Substitutions in an antibody Fv directed at a FAS1-like dehydratase domain-containing protein

The target was a bacterial FAS1-like dehydratase domain-containing protein: MGERRVDVSELKEKWTGWTFDEVRFEIEAEALSEFSLACGETVPRYTDPNDSDFQAAPSYAARFHGRRQMPEGFPVDLATSFDGGKSVEWKAPIRPGDSVVARSHIHDIFEKTGRSGGMMFIVHRMEFSNQDDQLVAIVDWKMIQKLK

The starting Fv, numbered sequentially along each chain, was: VH: DVQLQESGPSLVKPSQTLSLTCSVTGDSISDDYWSWIRKFPGNRLEYMGYVSYNGSTYYNPSLKSRISITRDTSKNQYYLDLNSVTTEDTATYYCANLNRYYWGQGTLVTVSA VL: DIVLTQSPATLSVTPGNSVSLSCRASQSVGKSLHWYQQKSHESPRLLIKYASTLASGIPSRFSGSGSGTDFTLSINSVETEDFGMYFCQQNQEKPPTFGGGTKLEIK

All structures and binding changes described here were computational predictions, not experimental observations.

The first trial put tryptophan in place of heavy Tyr50, which lay against target Trp18, and histidine in place of heavy Arg100, which rested on target Arg103 and formed a salt bridge with Asp133. As modeled, the pair appeared to impair binding severely. No reliable bound structure emerged, so crowding at Trp18 and loss of the salt bridge remained only possible causes.

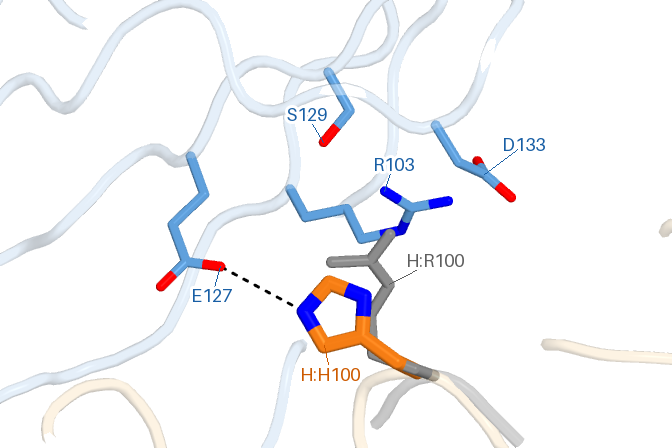
Histidine (orange) in place of heavy Arg100 (gray), with target Arg103, Glu127, Ser129 and Asp133 in blue. Only one of the repeated predictions is pictured each time, with dashes for its possible hydrogen bonds; the text follows the consensus of the predictions, so the two can differ.

The second trial put glutamine in place of light Asn91, a CDR-L3 residue touching target Trp18. The change increased predicted affinity, and the variant replaced the starting design as the reference. Gln91 still touched Trp18, while heavy Tyr102 lost a hydrogen bond to target Asp133 and light Lys49 no longer sat near target Arg103. Reduced charge repulsion may have helped, but the contacts gave no clear explanation.

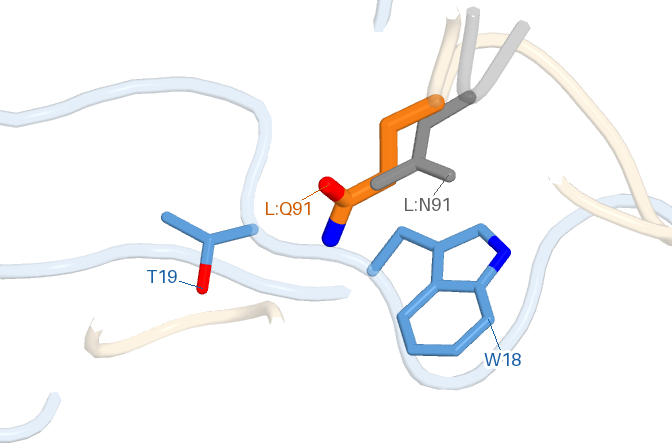
Glutamine in place of light Asn91, beside target Trp18 and Thr19.

The third trial altered CDR-H1, with histidine in place of heavy Asp31, which grazed target Leu135, and glycine in place of heavy Asp32, which lay near target Glu127. Predicted affinity came out ahead, and this variant became the reference. His31 settled against Leu135, and Gly32 removed a negative charge from beside Glu127. Better packing, less repulsion or both could have accounted for the gain.

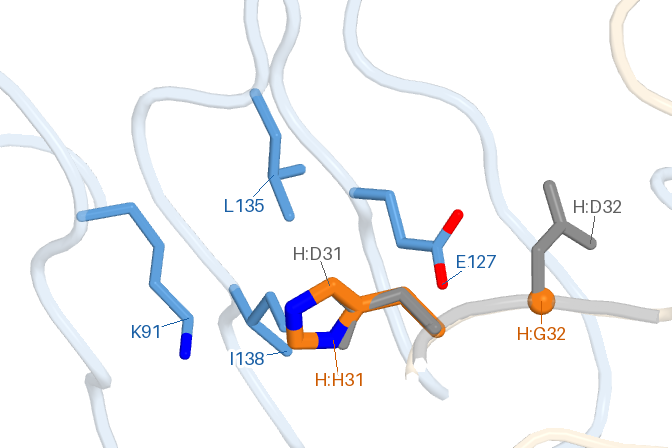
Histidine and glycine in place of heavy Asp31 and Asp32, with target Lys91, Glu127, Leu135 and Ile138.

The fourth trial put isoleucine in place of heavy Tyr53 and aspartate in place of heavy Tyr101, which hydrogen-bonded to target His107 and Glu22, respectively. It also put leucine in place of heavy Tyr58 and arginine in place of light Gly30, which brushed target Glu13 and Glu72. In the model, this set appeared to weaken binding greatly. The complex could not be placed with confidence, although lost hydrogen bonds and a new negative charge near Glu22 were plausible liabilities.

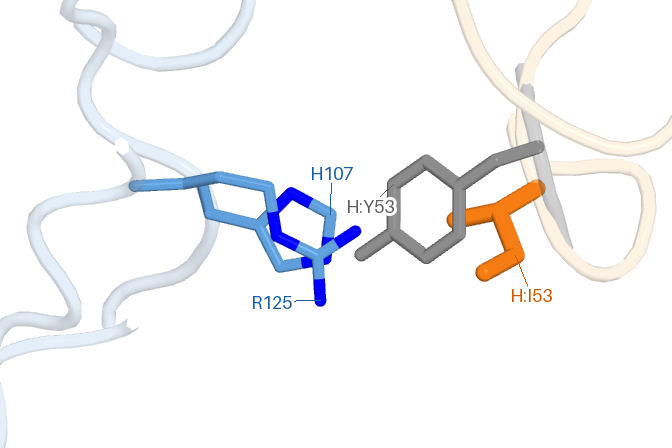
Isoleucine in place of heavy Tyr53, overlaid on the reference pose with target His107 and Arg125.

The fifth trial put histidine in place of heavy Tyr53, the CDR-H2 partner of target His107, and serine in place of light Gly30, at the edge of target Glu72. These changes raised computed affinity and were carried forward. His53 preserved the packing and hydrogen bond with His107, and Ser30 gained both with Glu72. Heavy Tyr33 also formed hydrogen bonds to target His105 and His107, although light Gln92 lost its bond to the Glu72 backbone. The added polar contacts probably outweighed that loss.

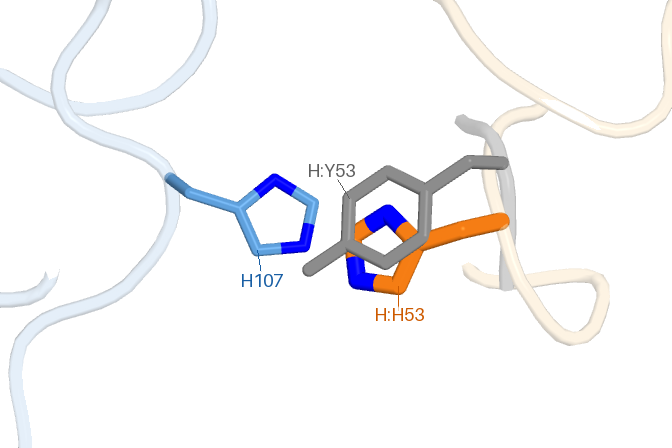
Histidine in place of heavy Tyr53, next to target His107.

The sixth trial put asparagine in place of heavy Asp27, which skimmed target Asp133, and leucine in place of light Glu93, which formed a salt bridge with target Lys14. It also put asparagine in place of heavy Ser56 and threonine in place of light Lys31, neither in steady contact with the target. The variant came out ahead in predicted affinity and became the reference.

Asn27 hydrogen-bonded to the Asp133 backbone, and Leu93 lay against target Lys14 and Trp15, while the other new residues stayed unengaged. Further hydrogen bonds joined heavy Arg100 to target Ser129, light Gln92 to the target Glu72 backbone, and the backbones of light Lys94 and target Lys14. Nonpolar packing and a neutral amide near Asp133 may have more than repaid the lost salt bridge, though no substitution was tested alone.

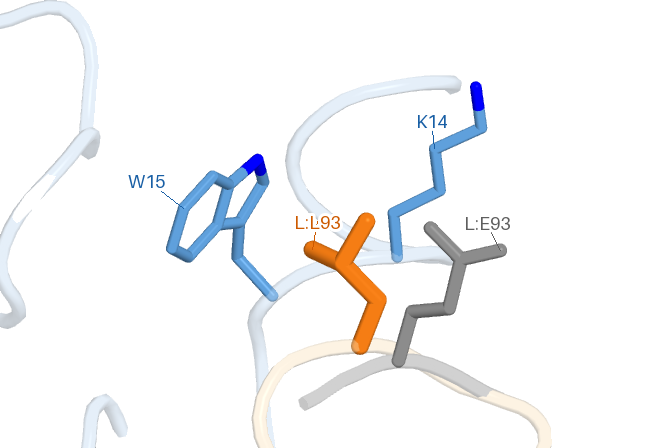
Leucine in place of light Glu93, with target Lys14 and Trp15.

The seventh trial put glutamine in place of heavy His53, which bonded to target His107, and tryptophan in place of light Lys94, which touched target Trp18 and bonded to the backbone at Glu13, Lys14 and Thr16. The modeled pair appeared to impair binding greatly. Gln53 held on to His107, but Trp94 lacked the bonds to Glu13 and the Thr16 side chain. Heavy Tyr33 lost its hydrogen bonds, and heavy Tyr47 left Trp18. The bulky indole, the loss of the histidine ring or both may have unsettled neighboring contacts.

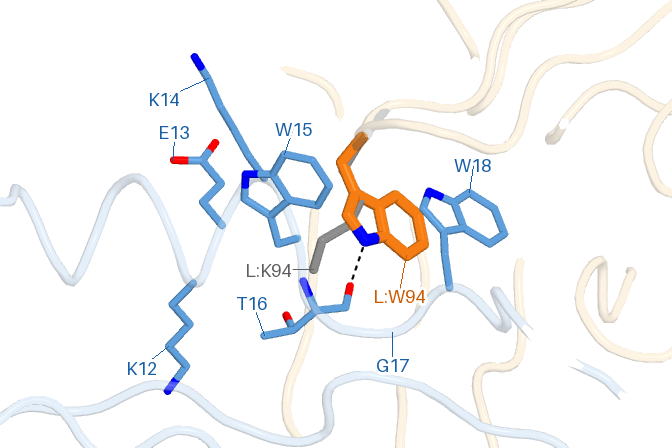
Tryptophan in place of light Lys94, along target Lys12 through Trp18.

The eighth trial put aspartate in place of heavy Asn27, phenylalanine in place of heavy Tyr33 and serine in place of heavy Asn99. On the target, the first had bonded to Asp133, the second to His105 and His107, and the third to Gly17 and Thr19. Alanine also went in place of light Leu93, which lay on target Lys14 and Trp15. Together the changes sharply decreased predicted affinity. Asp27 and Ala93 made no steady contact, Phe33 packed without hydrogen bonding, and Ser99 kept only a bond to the Thr19 side chain. The losses were probably cumulative.

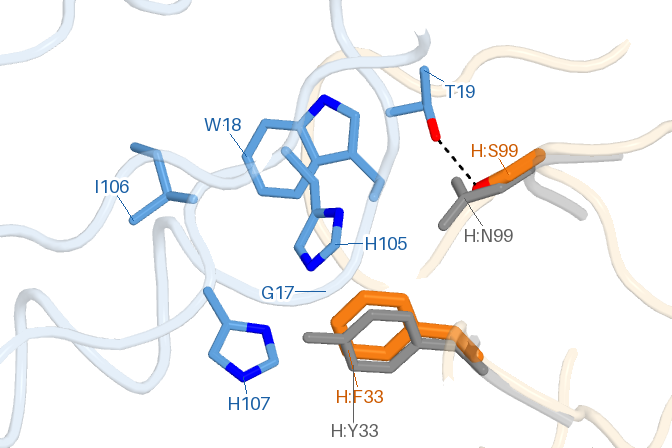
Serine and phenylalanine in place of heavy Asn99 and Tyr33, with target Gly17 to Thr19 and His105 to His107.

The ninth trial put phenylalanine in place of heavy His31, by then touching target Lys91, Leu135 and Ile138, and threonine in place of heavy Tyr50, on target Trp18. It also put asparagine in place of light Tyr50, which engaged target Thr19, Phe20 and Glu22, and tyrosine in place of light Leu93, on target Lys14 and Trp15. Computed affinity came out far behind the reference. Phe31 kept its packing but lost a hydrogen bond to Lys91, heavy Thr50 scarcely reached Trp18, light Asn50 disengaged, and Tyr93 touched only Lys14. The smaller side chains likely could not span the gaps the tyrosines had filled, though their share of the loss was not isolated.

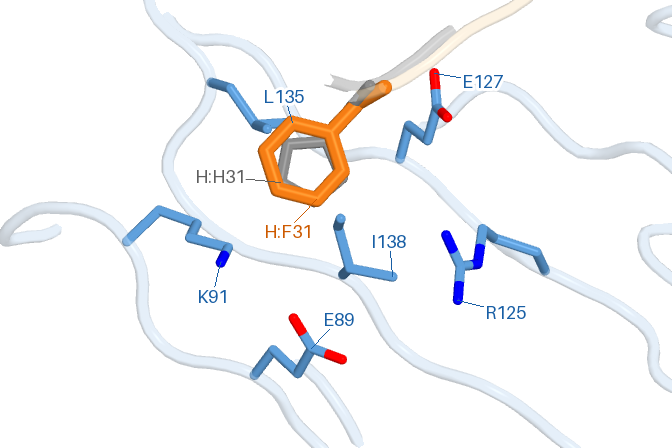
Phenylalanine in place of heavy His31, near target Lys91, Leu135 and Ile138.

The tenth trial put arginine in place of heavy Asn99, the CDR-H3 residue bonded to the target backbone at Gly17 and Thr19, and proline in place of light Ser30, bonded to target Glu72. As modeled, binding appeared much weaker. Arg99 gained a salt bridge with target Glu127 and a bond to His105 but released the Thr19 backbone. Pro30 lost the Glu72 hydrogen bond, and heavy Arg100 and Tyr101 lost theirs to target Ser129 and Glu22. The new charge pair apparently could not offset this disruption.

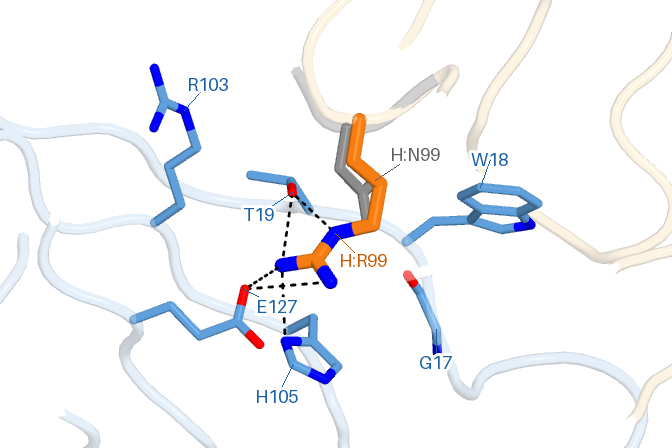
Arginine in place of heavy Asn99, with target Gly17 to Thr19, Arg103, His105 and Glu127.

The eleventh trial put phenylalanine in place of light Gln91, which touched target Trp18, and arginine in place of light Lys94, which ran along the target from Glu13 to Trp18. The changes greatly lowered predicted affinity. No dependable pose was obtained, leaving crowding around Trp18 by the larger side chains as a conjecture.

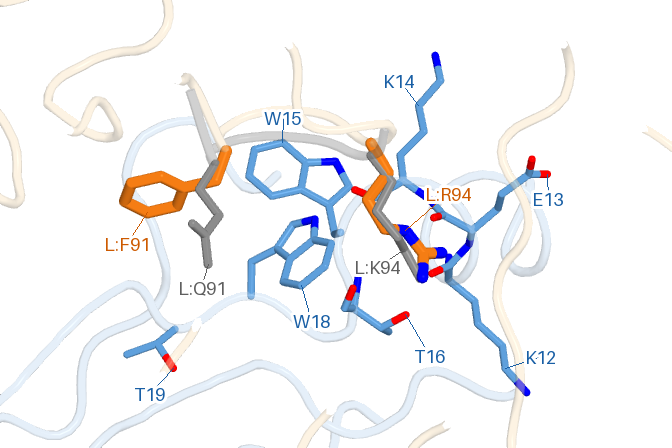
Arginine and phenylalanine in place of light Lys94 and Gln91, overlaid on the reference pose with target Lys12 to Thr16, Trp18 and Thr19.

The twelfth trial changed only the heavy chain. Phenylalanine went in place of His31, bonded to target Lys91, and arginine in place of Tyr33, bonded to target His105 and His107. Glutamate went in place of Tyr58, against target Glu13, and isoleucine in place of Tyr102, which grazed target Asp133. Predicted affinity fell far behind the reference. The bound arrangement was uncertain, but the missing Tyr33 contacts and an acid facing Glu13 could both have contributed.

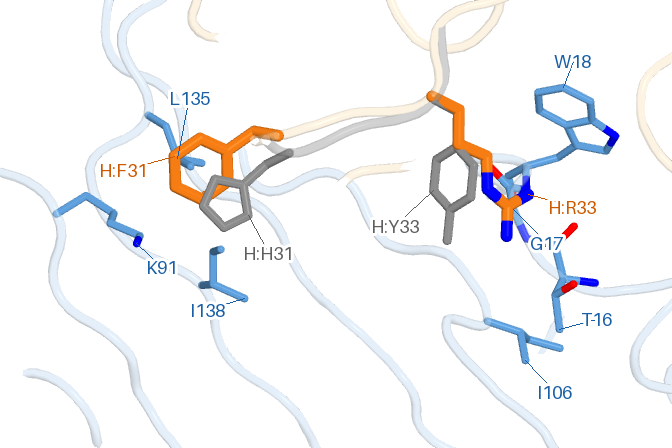
Phenylalanine and arginine in place of heavy His31 and Tyr33, overlaid on the reference pose with target Gly17, Trp18, Lys91, Leu135 and Ile138.

The thirteenth trial put histidine in place of light Gln92, which touched target Trp15 and bonded to the Glu72 backbone, and isoleucine in place of light Leu93, on target Lys14 and Trp15. Modeled binding appeared essentially unaffected, and the reference was retained. Both new residues reproduced the earlier contacts, with His92 also leaning on Glu72, which suggested tolerance for similar chemistry here.

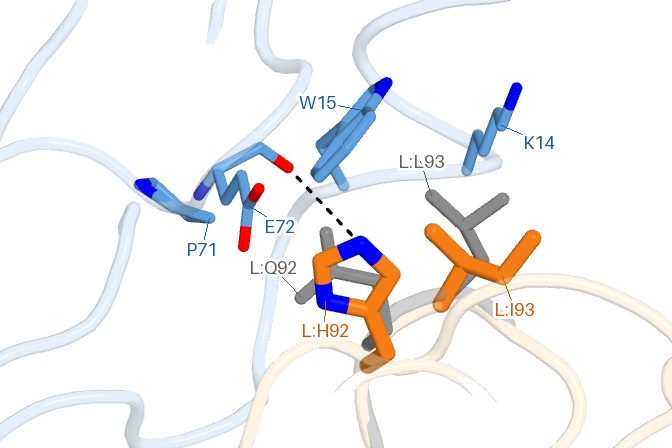
Histidine and isoleucine in place of light Gln92 and Leu93, with target Lys14, Trp15, Pro71 and Glu72.

The fourteenth trial put histidine in place of heavy Tyr33, partner of target His105 and His107, and tryptophan in place of heavy Tyr50, on target Trp18. Arginine went in place of both heavy Asn99, bonded to target Gly17 and Thr19, and heavy Tyr102, marginally touching target Asp133. These changes decreased computed affinity steeply, and no trustworthy complex resulted. Trp50 and Arg99 had each appeared in another much weaker variant, consistent with limited room near Trp18 but not proof of it.

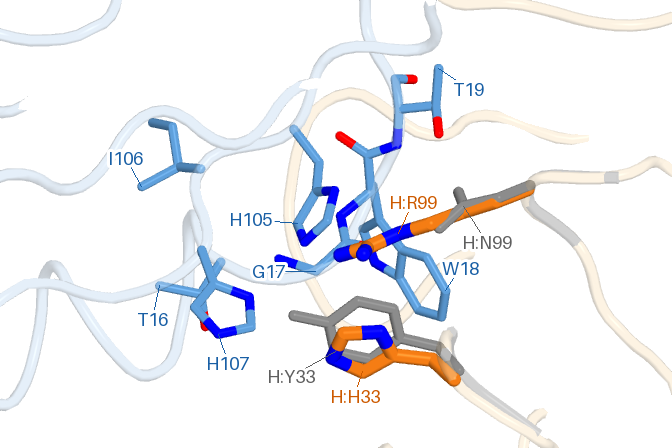
Arginine and histidine in place of heavy Asn99 and Tyr33, overlaid on the reference pose with target Thr16 to Thr19 and His105 to His107.

The best design was the reference from the sixth trial, which had a confidently modeled interface and was predicted to bind far better than the start. It carried heavy Asn27, His31, Gly32, His53 and Asn56, together with light Ser30, Thr31, Gln91 and Leu93.

Its sequence was: VH: DVQLQESGPSLVKPSQTLSLTCSVTGNSISHGYWSWIRKFPGNRLEYMGYVSHNGNTYYNPSLKSRISITRDTSKNQYYLDLNSVTTEDTATYYCANLNRYYWGQGTLVTVSA VL: DIVLTQSPATLSVTPGNSVSLSCRASQSVSTSLHWYQQKSHESPRLLIKYASTLASGIPSRFSGSGSGTDFTLSINSVETEDFGMYFCQQQQLKPPTFGGGTKLEIK

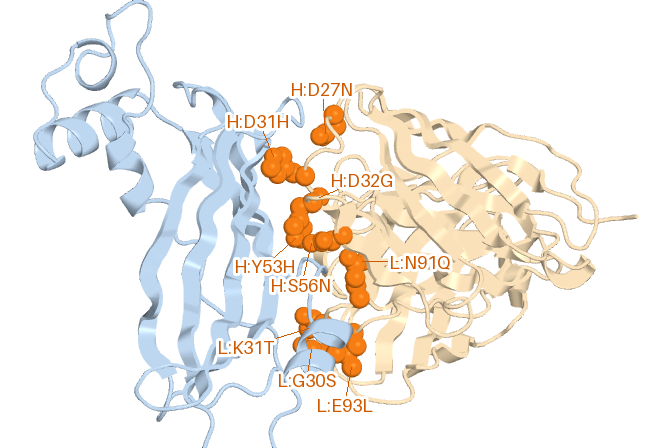
The final complex, with the target pale blue, the binder pale orange and the side chains that differ from the start as orange spheres.

Overall, the predictions favored a binder that surrounded target Trp18 with heavy Tyr47, Tyr50 and Leu98 and light Gln91 and Pro96, while heavy Asn99 and light Lys94 hydrogen-bonded to the nearby backbone. They favored rings capable of hydrogen bonding at heavy 31, facing target Lys91, at heavy 33 and 53, facing the target's His105 and His107 strand, and at heavy 101 and light 50, facing target Glu22. Positive charges at heavy 100 and light 49 paired with target Asp133 and Glu22. Around this core, the preferred residues were uncharged at heavy 27 and 32, a small hydroxyl side chain at light 30, and leucine or isoleucine at light 93.

The predictions disfavored variants that placed acids beside the target's carboxylates, stripped hydrogen-bonding groups from the contacting rings, shrank either Tyr50, or enlarged heavy 50, heavy 99 or light 94. Because those substitutions were tested in groups, the preferences at individual positions remained inferences.